Minibinder design review for a Microbacteriaceae HAD superfamily hydrolase

The target was a Microbacteriaceae HAD superfamily hydrolase (TIGR01509/TIGR01549 families).

Target sequence: MARAVLLDFFNTLAVRSSKGLWIDAALRQIGSGDEVAREALTARLSQVWLVARSLFPAENWDLHPAKHRSTFIAAISHDGVATPALAEALYDVMPDQVEMNRGAEDFVRAIHDQGKKLAIVSNTALDVRPILQRWGLESLFDAVVLSYEVGCVKPDPAIFRVAARELGVEAPDCVMIGDTPVDDTGAVAVGMQSVIAQPEQMWRAFELVLGGSRR

Starting binder: MSEEERLLAEARRIFERAYRLGKGVTGFEADDETVIVLTENAAFIFRRDGLEYVRRFLLMLRDR

Structure prediction before any mutation:
């Protein structure tokens, strides 16, 4: 039975709000009345990190906040899809463009109520603690391990070992839950269990882990 | 054989061929919304109609 749960943040605990709401928030921030090609911008936002990889094939932006920002802006403004000012606004409001995934709040509270340890383990250049605070969940996490803070990314064993050490638990007592098989099964390499689900099916992963019966 | 049985058989074949965890496959489950593939140290959960997504993703892992 797992004594600790490691959770990915994006596409696991949280899911992205609609792109329309994201665009609206960015336009409000810059005070623009100018028309934008919403369909083209929505498509670009959906593919921003693919475009970024094409433009910067060797960049590891999840380790470097400044590079994460500049790479996003370059990708969004590429081919004039958005002005640089709009691209900057889209980045600045991006941390607020998330909602709790189905079942996520109940899961976190149930794990905490069972006396189990909880950690975030995320490949990100964004600090997610303000989001957890806004949701009233931050105090339920015993650790928040972010790749840009620790200098390594999933599936590197080091990030999982940091999480286990911060929680004060042994790897066989941990389960990693996430949506990205190549990253999140990295936990298996250090002796943890892993549960991988599509974001829309993550509620089922939460049920499986709360049942405590398999792995 | 039923559509559910075909889905599970195909999911099993894909996992056994494509991902290094395939020899550890210990079970398959499905309901109206989900398919669950169990291995010794991991579980993979996807939409019932998401088999092609799982296949593409697992094949990408093999090539890394």
């Amino acid at each position: 039975m797992a004594r600790a749960v490691l959770l990915d943040f994006f596409n696991t605990l949280a899911v992205r709000s609609s792109k329309g709401l994201w665009i609206d928030a960015a336009l409000r921030q810059i005070g623009s009345g100018d028309e934008v090609a919403r369909e083209a911008l929505t498509a670009r936002l959906s593919q921003v990190w693919l475009v970024a990889r094409s433009l910067f094939p060797a960049e590891n932006w999840d380790l470097h906040p400044a590079k994460h920002r500049s790479t996003f802006i370059a990708a969004i403004s590429h081919d004039g899809v958005a002005t640089p000012a709009l691209a900057e606004a889209l980045y600045d409001v991006m941390p607020d463009q998330v909602e709790m995934n189905r079942g996520a709040e109940d899961f976190v509270r149930a794990i905490h109520d069972q006396g189990k340890k909880l950690a975030i383990v995320s490949n990100t250049a964004l600090d997610v603690r303000p989001i957890l605070q806004r949701w009233g969940l931050e105090s339920l996490f015993d650790a928040v391990v972010l790749s840009y803070e620790v200098g390594c990314v999933k599936p590197d064993p080091a990030i999982f070992r940091v999480a286990a050490r911060e929680l004060g638990v042994e790897a066989p007592d941990c389960v990693m839950i996430g949506d990205t098989p190549v990253d999140d099964t990295g936990a298996v390499a250090v002796g943890m269990q892993s549960v991988i689900a599509q974001p829309e099916q993550m509620w089922r992963a939460f049920e499986l882990v709360l049942g405590g019966s398999r792995r | 054989m039923s559509e559910e049985e075909r889905l599970l058989a195909e999911a099993r074949r894909i996992f056994e061929r494509a991902y290094r965890l395939g020899k550890g496959v210990t079970g398959f489950e499905a309901d109206d919304e989900t398919v669950i593939v169990l291995t010794e140290n991991a579980a993979f959960i996807f939409r019932r109609d998401g088999l092609e997504y799982v296949r593409r993703f697992l094949l990408m892992l093999r090539d890394r």

All structures and binding verdicts here were computed rather than measured.

1. For binding to the target, E40D + A43T was predicted to be neutral. Binder position 43, on the third strand, kept its backbone hydrogen bonds to target S194 and I196, while its packing shifted from target V195 to L208. The binder's D40, in a loop, only grazed target Q193. The starting binder remained the working design.

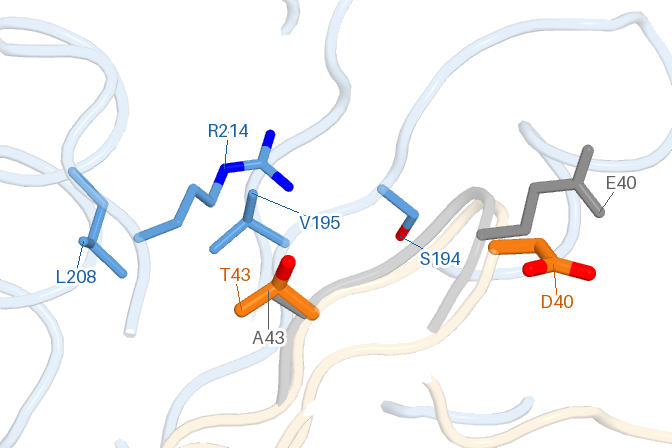
E40D + A43T, with old side chains in gray, new ones in orange, and target S194, V195, L208 and R214 in blue. Only one of the repeated predictions is pictured each time, with dashes for its possible hydrogen bonds; the discussion ignores those that don't recur across predictions.

2. Following G50D, the complex was predicted to be far more stable. The loop glycine had made no lasting contact, whereas aspartate hydrogen-bonded to target Q198. Binder E33 and R47 also gained packing against target W203 and E200, respectively. The added charge or a less flexible loop may have mattered more than the hydrogen bond itself. The swap was kept.

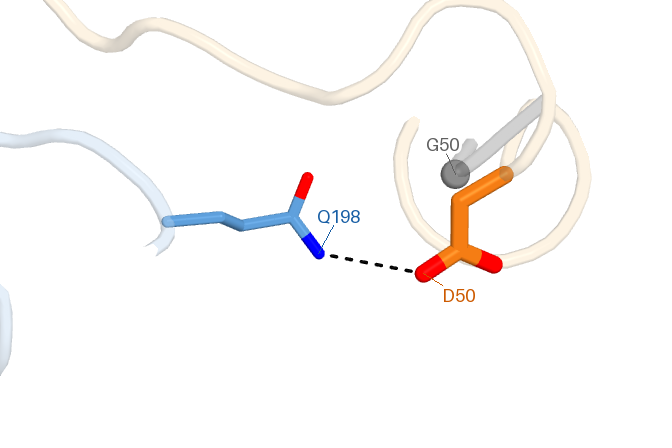
G50D beside target Q198.

3. The I36E + F46V candidate looked like a large step backward in the predictions. On the binder's second strand, E36 replaced isoleucine's packing against target R204 with a salt bridge, and binder D31 and T34 also formed polar contacts with that arginine. Binder V46 still met target Q198, but binder Y53 no longer did. Polar contacts apparently could not make up for lost hydrophobic bulk, though neither swap was tested alone.

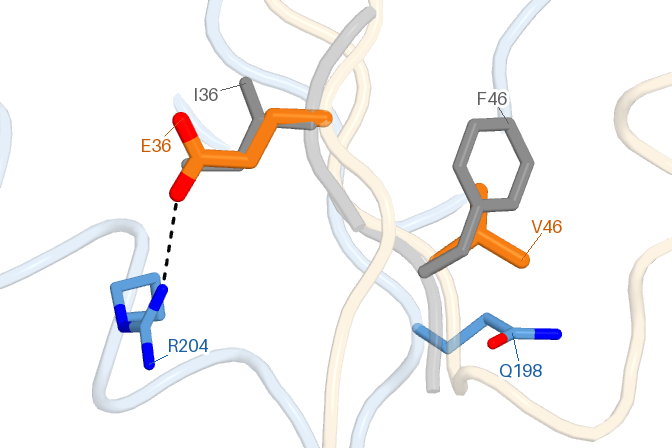
I36E + F46V with target Q198 and R204.

4. Predicted affinity for A43T + D50G showed a steep decline from the working design. Binder T43 kept its backbone bonds and touched target V195 and L208, while glycine gave up the bond to target Q198. Binder E33 and I36 lost their packing against target W203 and R204. D50G was the likelier cause, since it undid the swap from candidate 2.

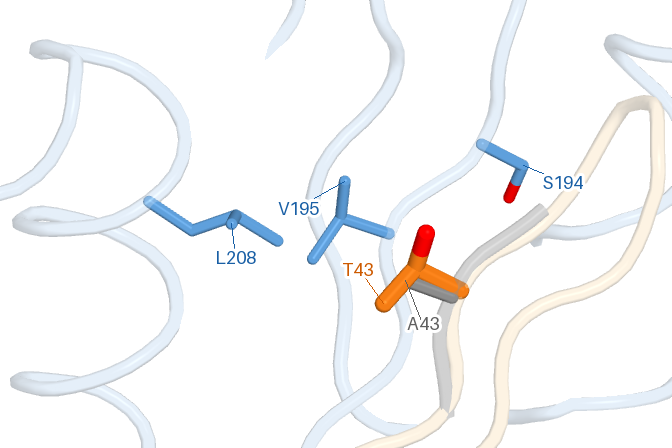
A43T with target S194, V195 and L208.

5. For binding to the target, A43L was predicted to be strongly detrimental. Leucine retained alanine's backbone bonds and its contact with target V195, and also reached target L208, so lost contacts did not explain the result. With threonine tolerated in candidate 1, leucine was plausibly too bulky for the space beside the paired strands.

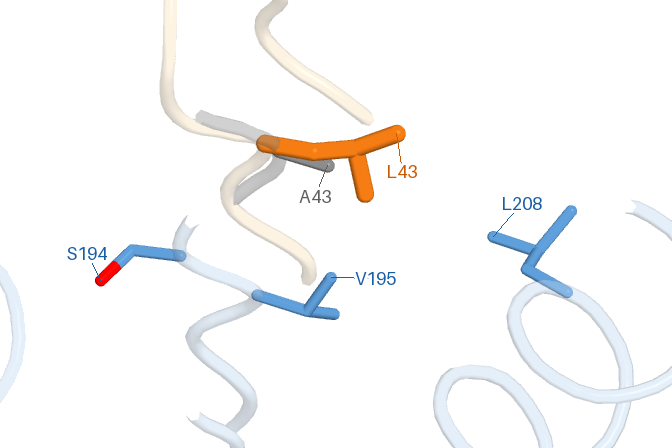
A43L with target S194, V195 and L208.

6. Following F46M + R47N, the modelled complex was about equally stable, and the pair was not kept. Binder M46 only brushed target Q198, where phenylalanine had packed. Binder N47 retained the backbone bond to Q198 and contact with target Q201, but lost arginine's packing against target Q198 and E200. Binder D50 also lost its hydrogen bond, which suggested that this bond was dispensable.

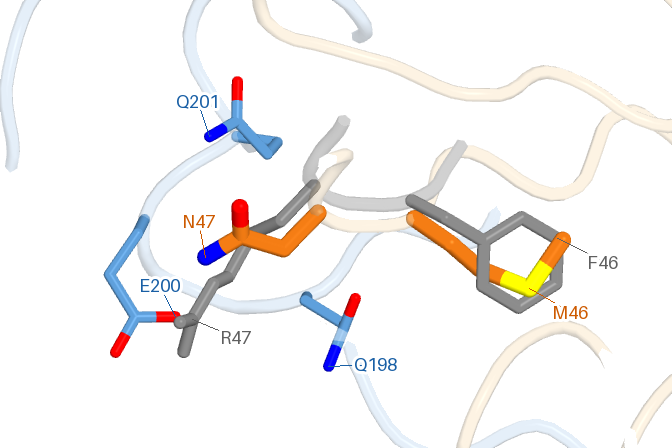
F46M + R47N with target Q198, E200 and Q201.

7. The D50K + Y53L candidate looked like a major setback for predicted binding. Both binder positions lost contact with target Q198, as did F46, and the backbone bonds from binder I45 and R47 to that glutamine disappeared. New contacts with target P181 and R204 did not compensate. Reversing the charge at position 50 may have unsettled this end of the interface, but its effect could not be separated from that of Y53L.

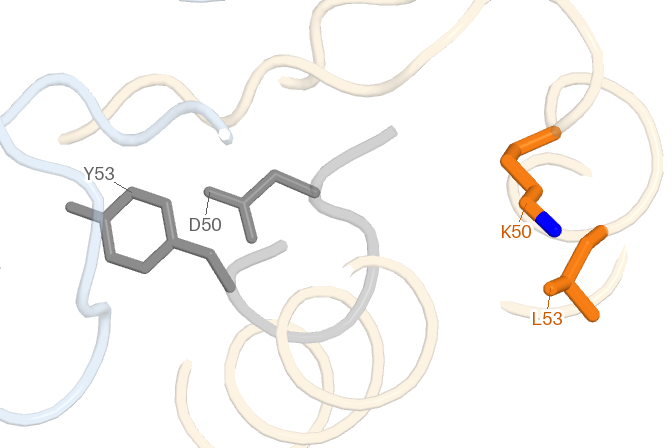
D50K + Y53L, with the old binder laid onto the new pose and no target residue near enough to draw.

8. Predicted affinity for E40Q showed no real departure from the working design, which stayed as it was. Glutamate and glutamine both just skimmed target Q193, so the charge on this loop residue seemed unimportant. Binder F46 lost its packing against target Q198 at no evident cost.

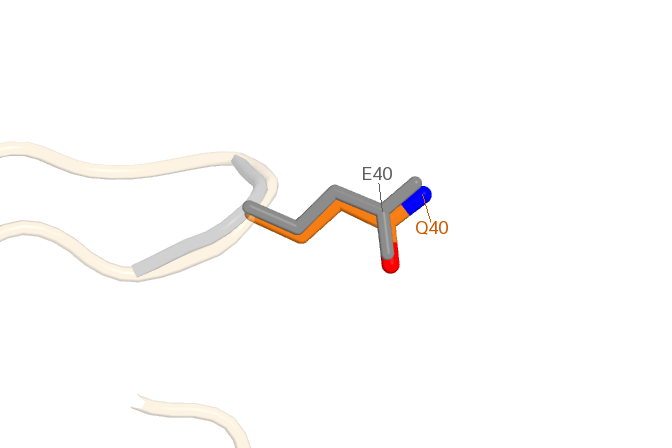
E40Q, with no target residue near enough to draw.

9. For binding to the target, L38F + R47A was predicted to be beneficial. On the binder's second strand, F38 reached target L208 and R215, where leucine had made no stable contact. Binder A47 touched only target Q201, and binder I45, A47 and D50 no longer hydrogen-bonded to target Q198. The larger aromatic surface may have outweighed those losses, although removing a positive charge could also have helped. Both swaps were carried forward.

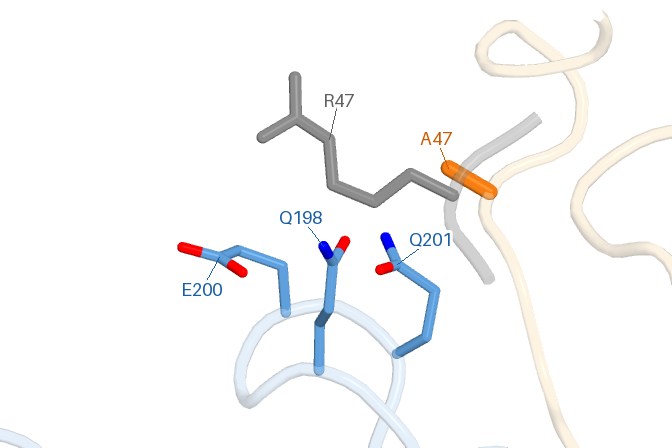
R47A with target Q198, E200 and Q201.

10. Following T26V + T34V, the complex was predicted to be less stable. Binder position 26 lost a faint contact with target R215. Binder V34 stayed against target R204 but exchanged target W203 for Q201, and binder I36 came away from that arginine as binder D31 formed a salt bridge to it. Each swap replaced a strand hydroxyl with a methyl group, and this candidate could not show which mattered.

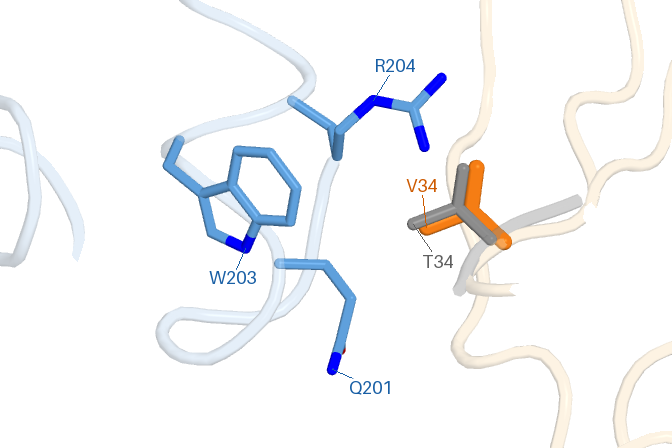
T34V with target Q201, W203 and R204.

11. The R17E + Y53D candidate looked like an improvement in predicted binding. Binder position 17, on the first helix, had no persistent target contact before or after, and position 53, on the second, lost a glancing one with target Q198. The contacts did not explain the gain. Both swaps made the binder more negative, so longer-range electrostatics or an effect on its fold was possible. Both entered the working design.

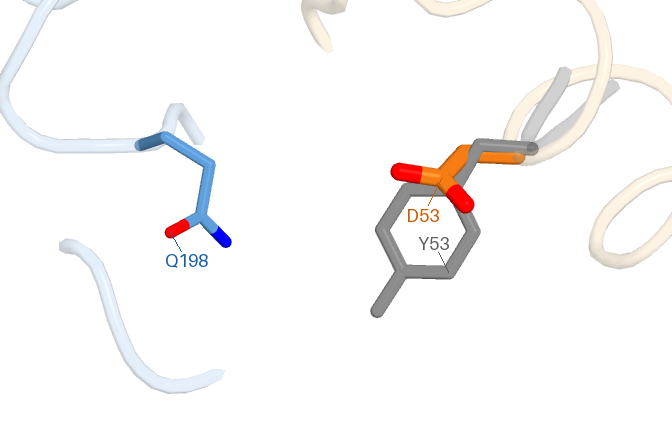
Y53D with target Q198.

12. Predicted affinity for I45M + F46L fell far below that of the working design. Binder M45 kept isoleucine's contacts with target I196, A197, R204 and A205 and added L208, while position 46 stayed marginal. Binder A43 lost target V195, and binder T34 traded its packing against target W203 and its hydrogen bond to R204 for a bond to Q201. A longer, unbranched methionine may have disturbed the neighbouring fit, though F46L could have contributed.

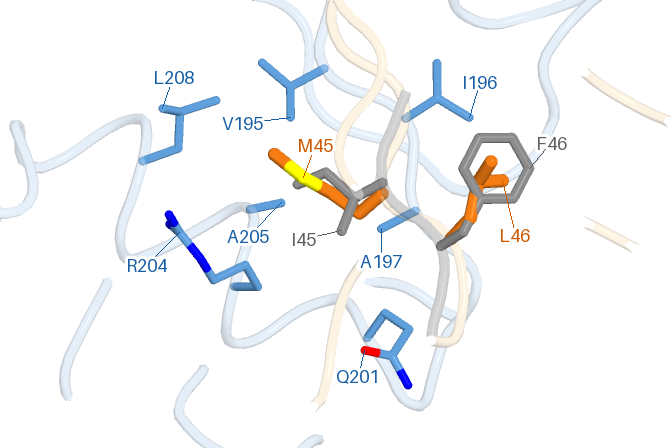
I45M + F46L with target V195, I196, A197, Q201, R204, A205 and L208.

13. For binding to the target, N41S was computed to be neutral and was not adopted. Serine preserved the loop's packing against target V188 and its backbone bond to target S194. Asparagine's hydrogen bond to target Q193 was lost, along with that from binder T34 to target R204, so neither appeared essential.

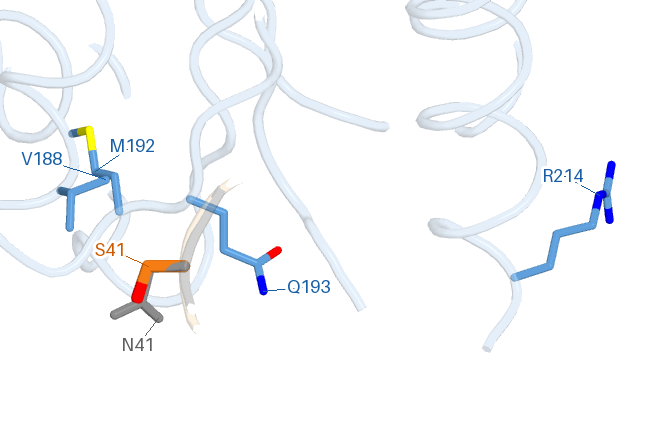
N41S with target V188, M192, Q193 and R214.

14. Following L21M + T34V, the modelled complex was about as stable as before, and the working design stood. Neither residue at binder position 21 engaged the target. Binder V34 again lay against target Q201 and R204, lacking threonine's hydrogen bond, and binder I36 again lost its packing. This hinted that T26V had hurt candidate 10, unless L21M was compensating here.

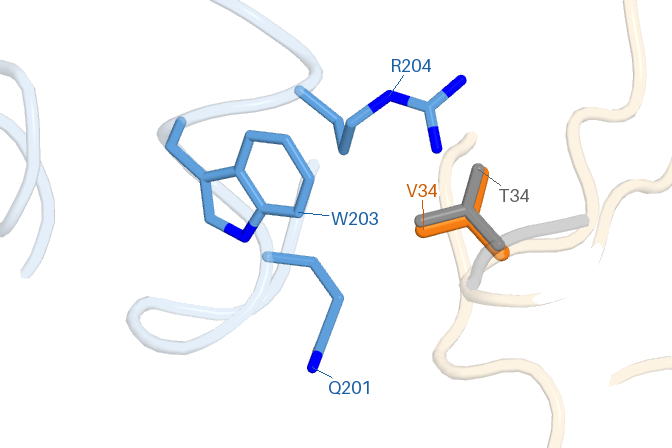
T34V with target Q201, W203 and R204.

15. Honestly, the E29Y + D31E candidate looked like a wash in the predictions. Binder Y29 rested against target R214, where glutamate had only grazed R215. The longer acid at binder position 31 formed a salt bridge with target R204, but binder T34 lost its hydrogen bond to the same arginine, so one polar contact may simply have replaced another. Neither swap was kept.

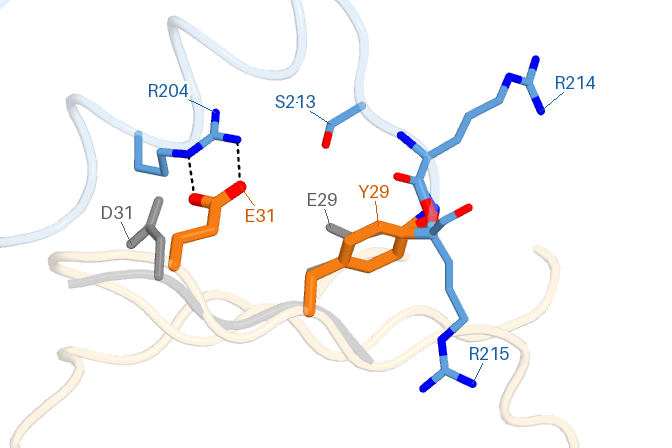
E29Y + D31E with target R204, S213, R214 and R215.

The best design was candidate 11, which carried R17E + L38F + R47A + G50D + Y53D and was predicted to bind far better than the start.

Final binder: MSEEERLLAEARRIFEEAYRLGKGVTGFEADDETVIVFTENAAFIFARDDLEDVRRFLLMLRDR

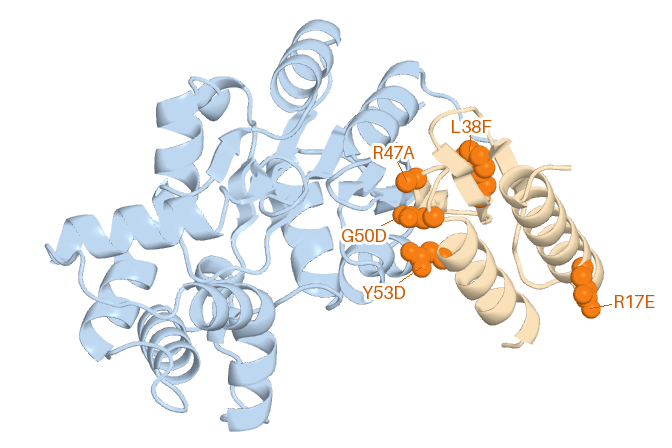
The whole final complex, with the target in pale blue, the binder in pale orange and side chains that differ from the start as orange spheres.

The predictions favored a binder whose N41, A43 and I45 paired through the backbone with target S194 and I196. Along that stretch they favored a small residue at binder position 43, and the best design retained hydrophobic F44 against target T185 and I196 and branched I45 against target A197, R204 and A205. The binder's second strand completed the surface, with T34 and I36 against target R204 and aromatic F38, introduced alongside A47, against target L208. Aspartate at binder position 50 gave the clearest single gain, and acids at 17 and 53 helped as a pair.

The predictions disfavored leucine at binder position 43 and the pairs that removed D50, I36 or I45, as well as T26V + T34V. Extra salt bridges to target R204 never accompanied an improvement, while binder positions 40 and 41 tolerated modest polar swaps.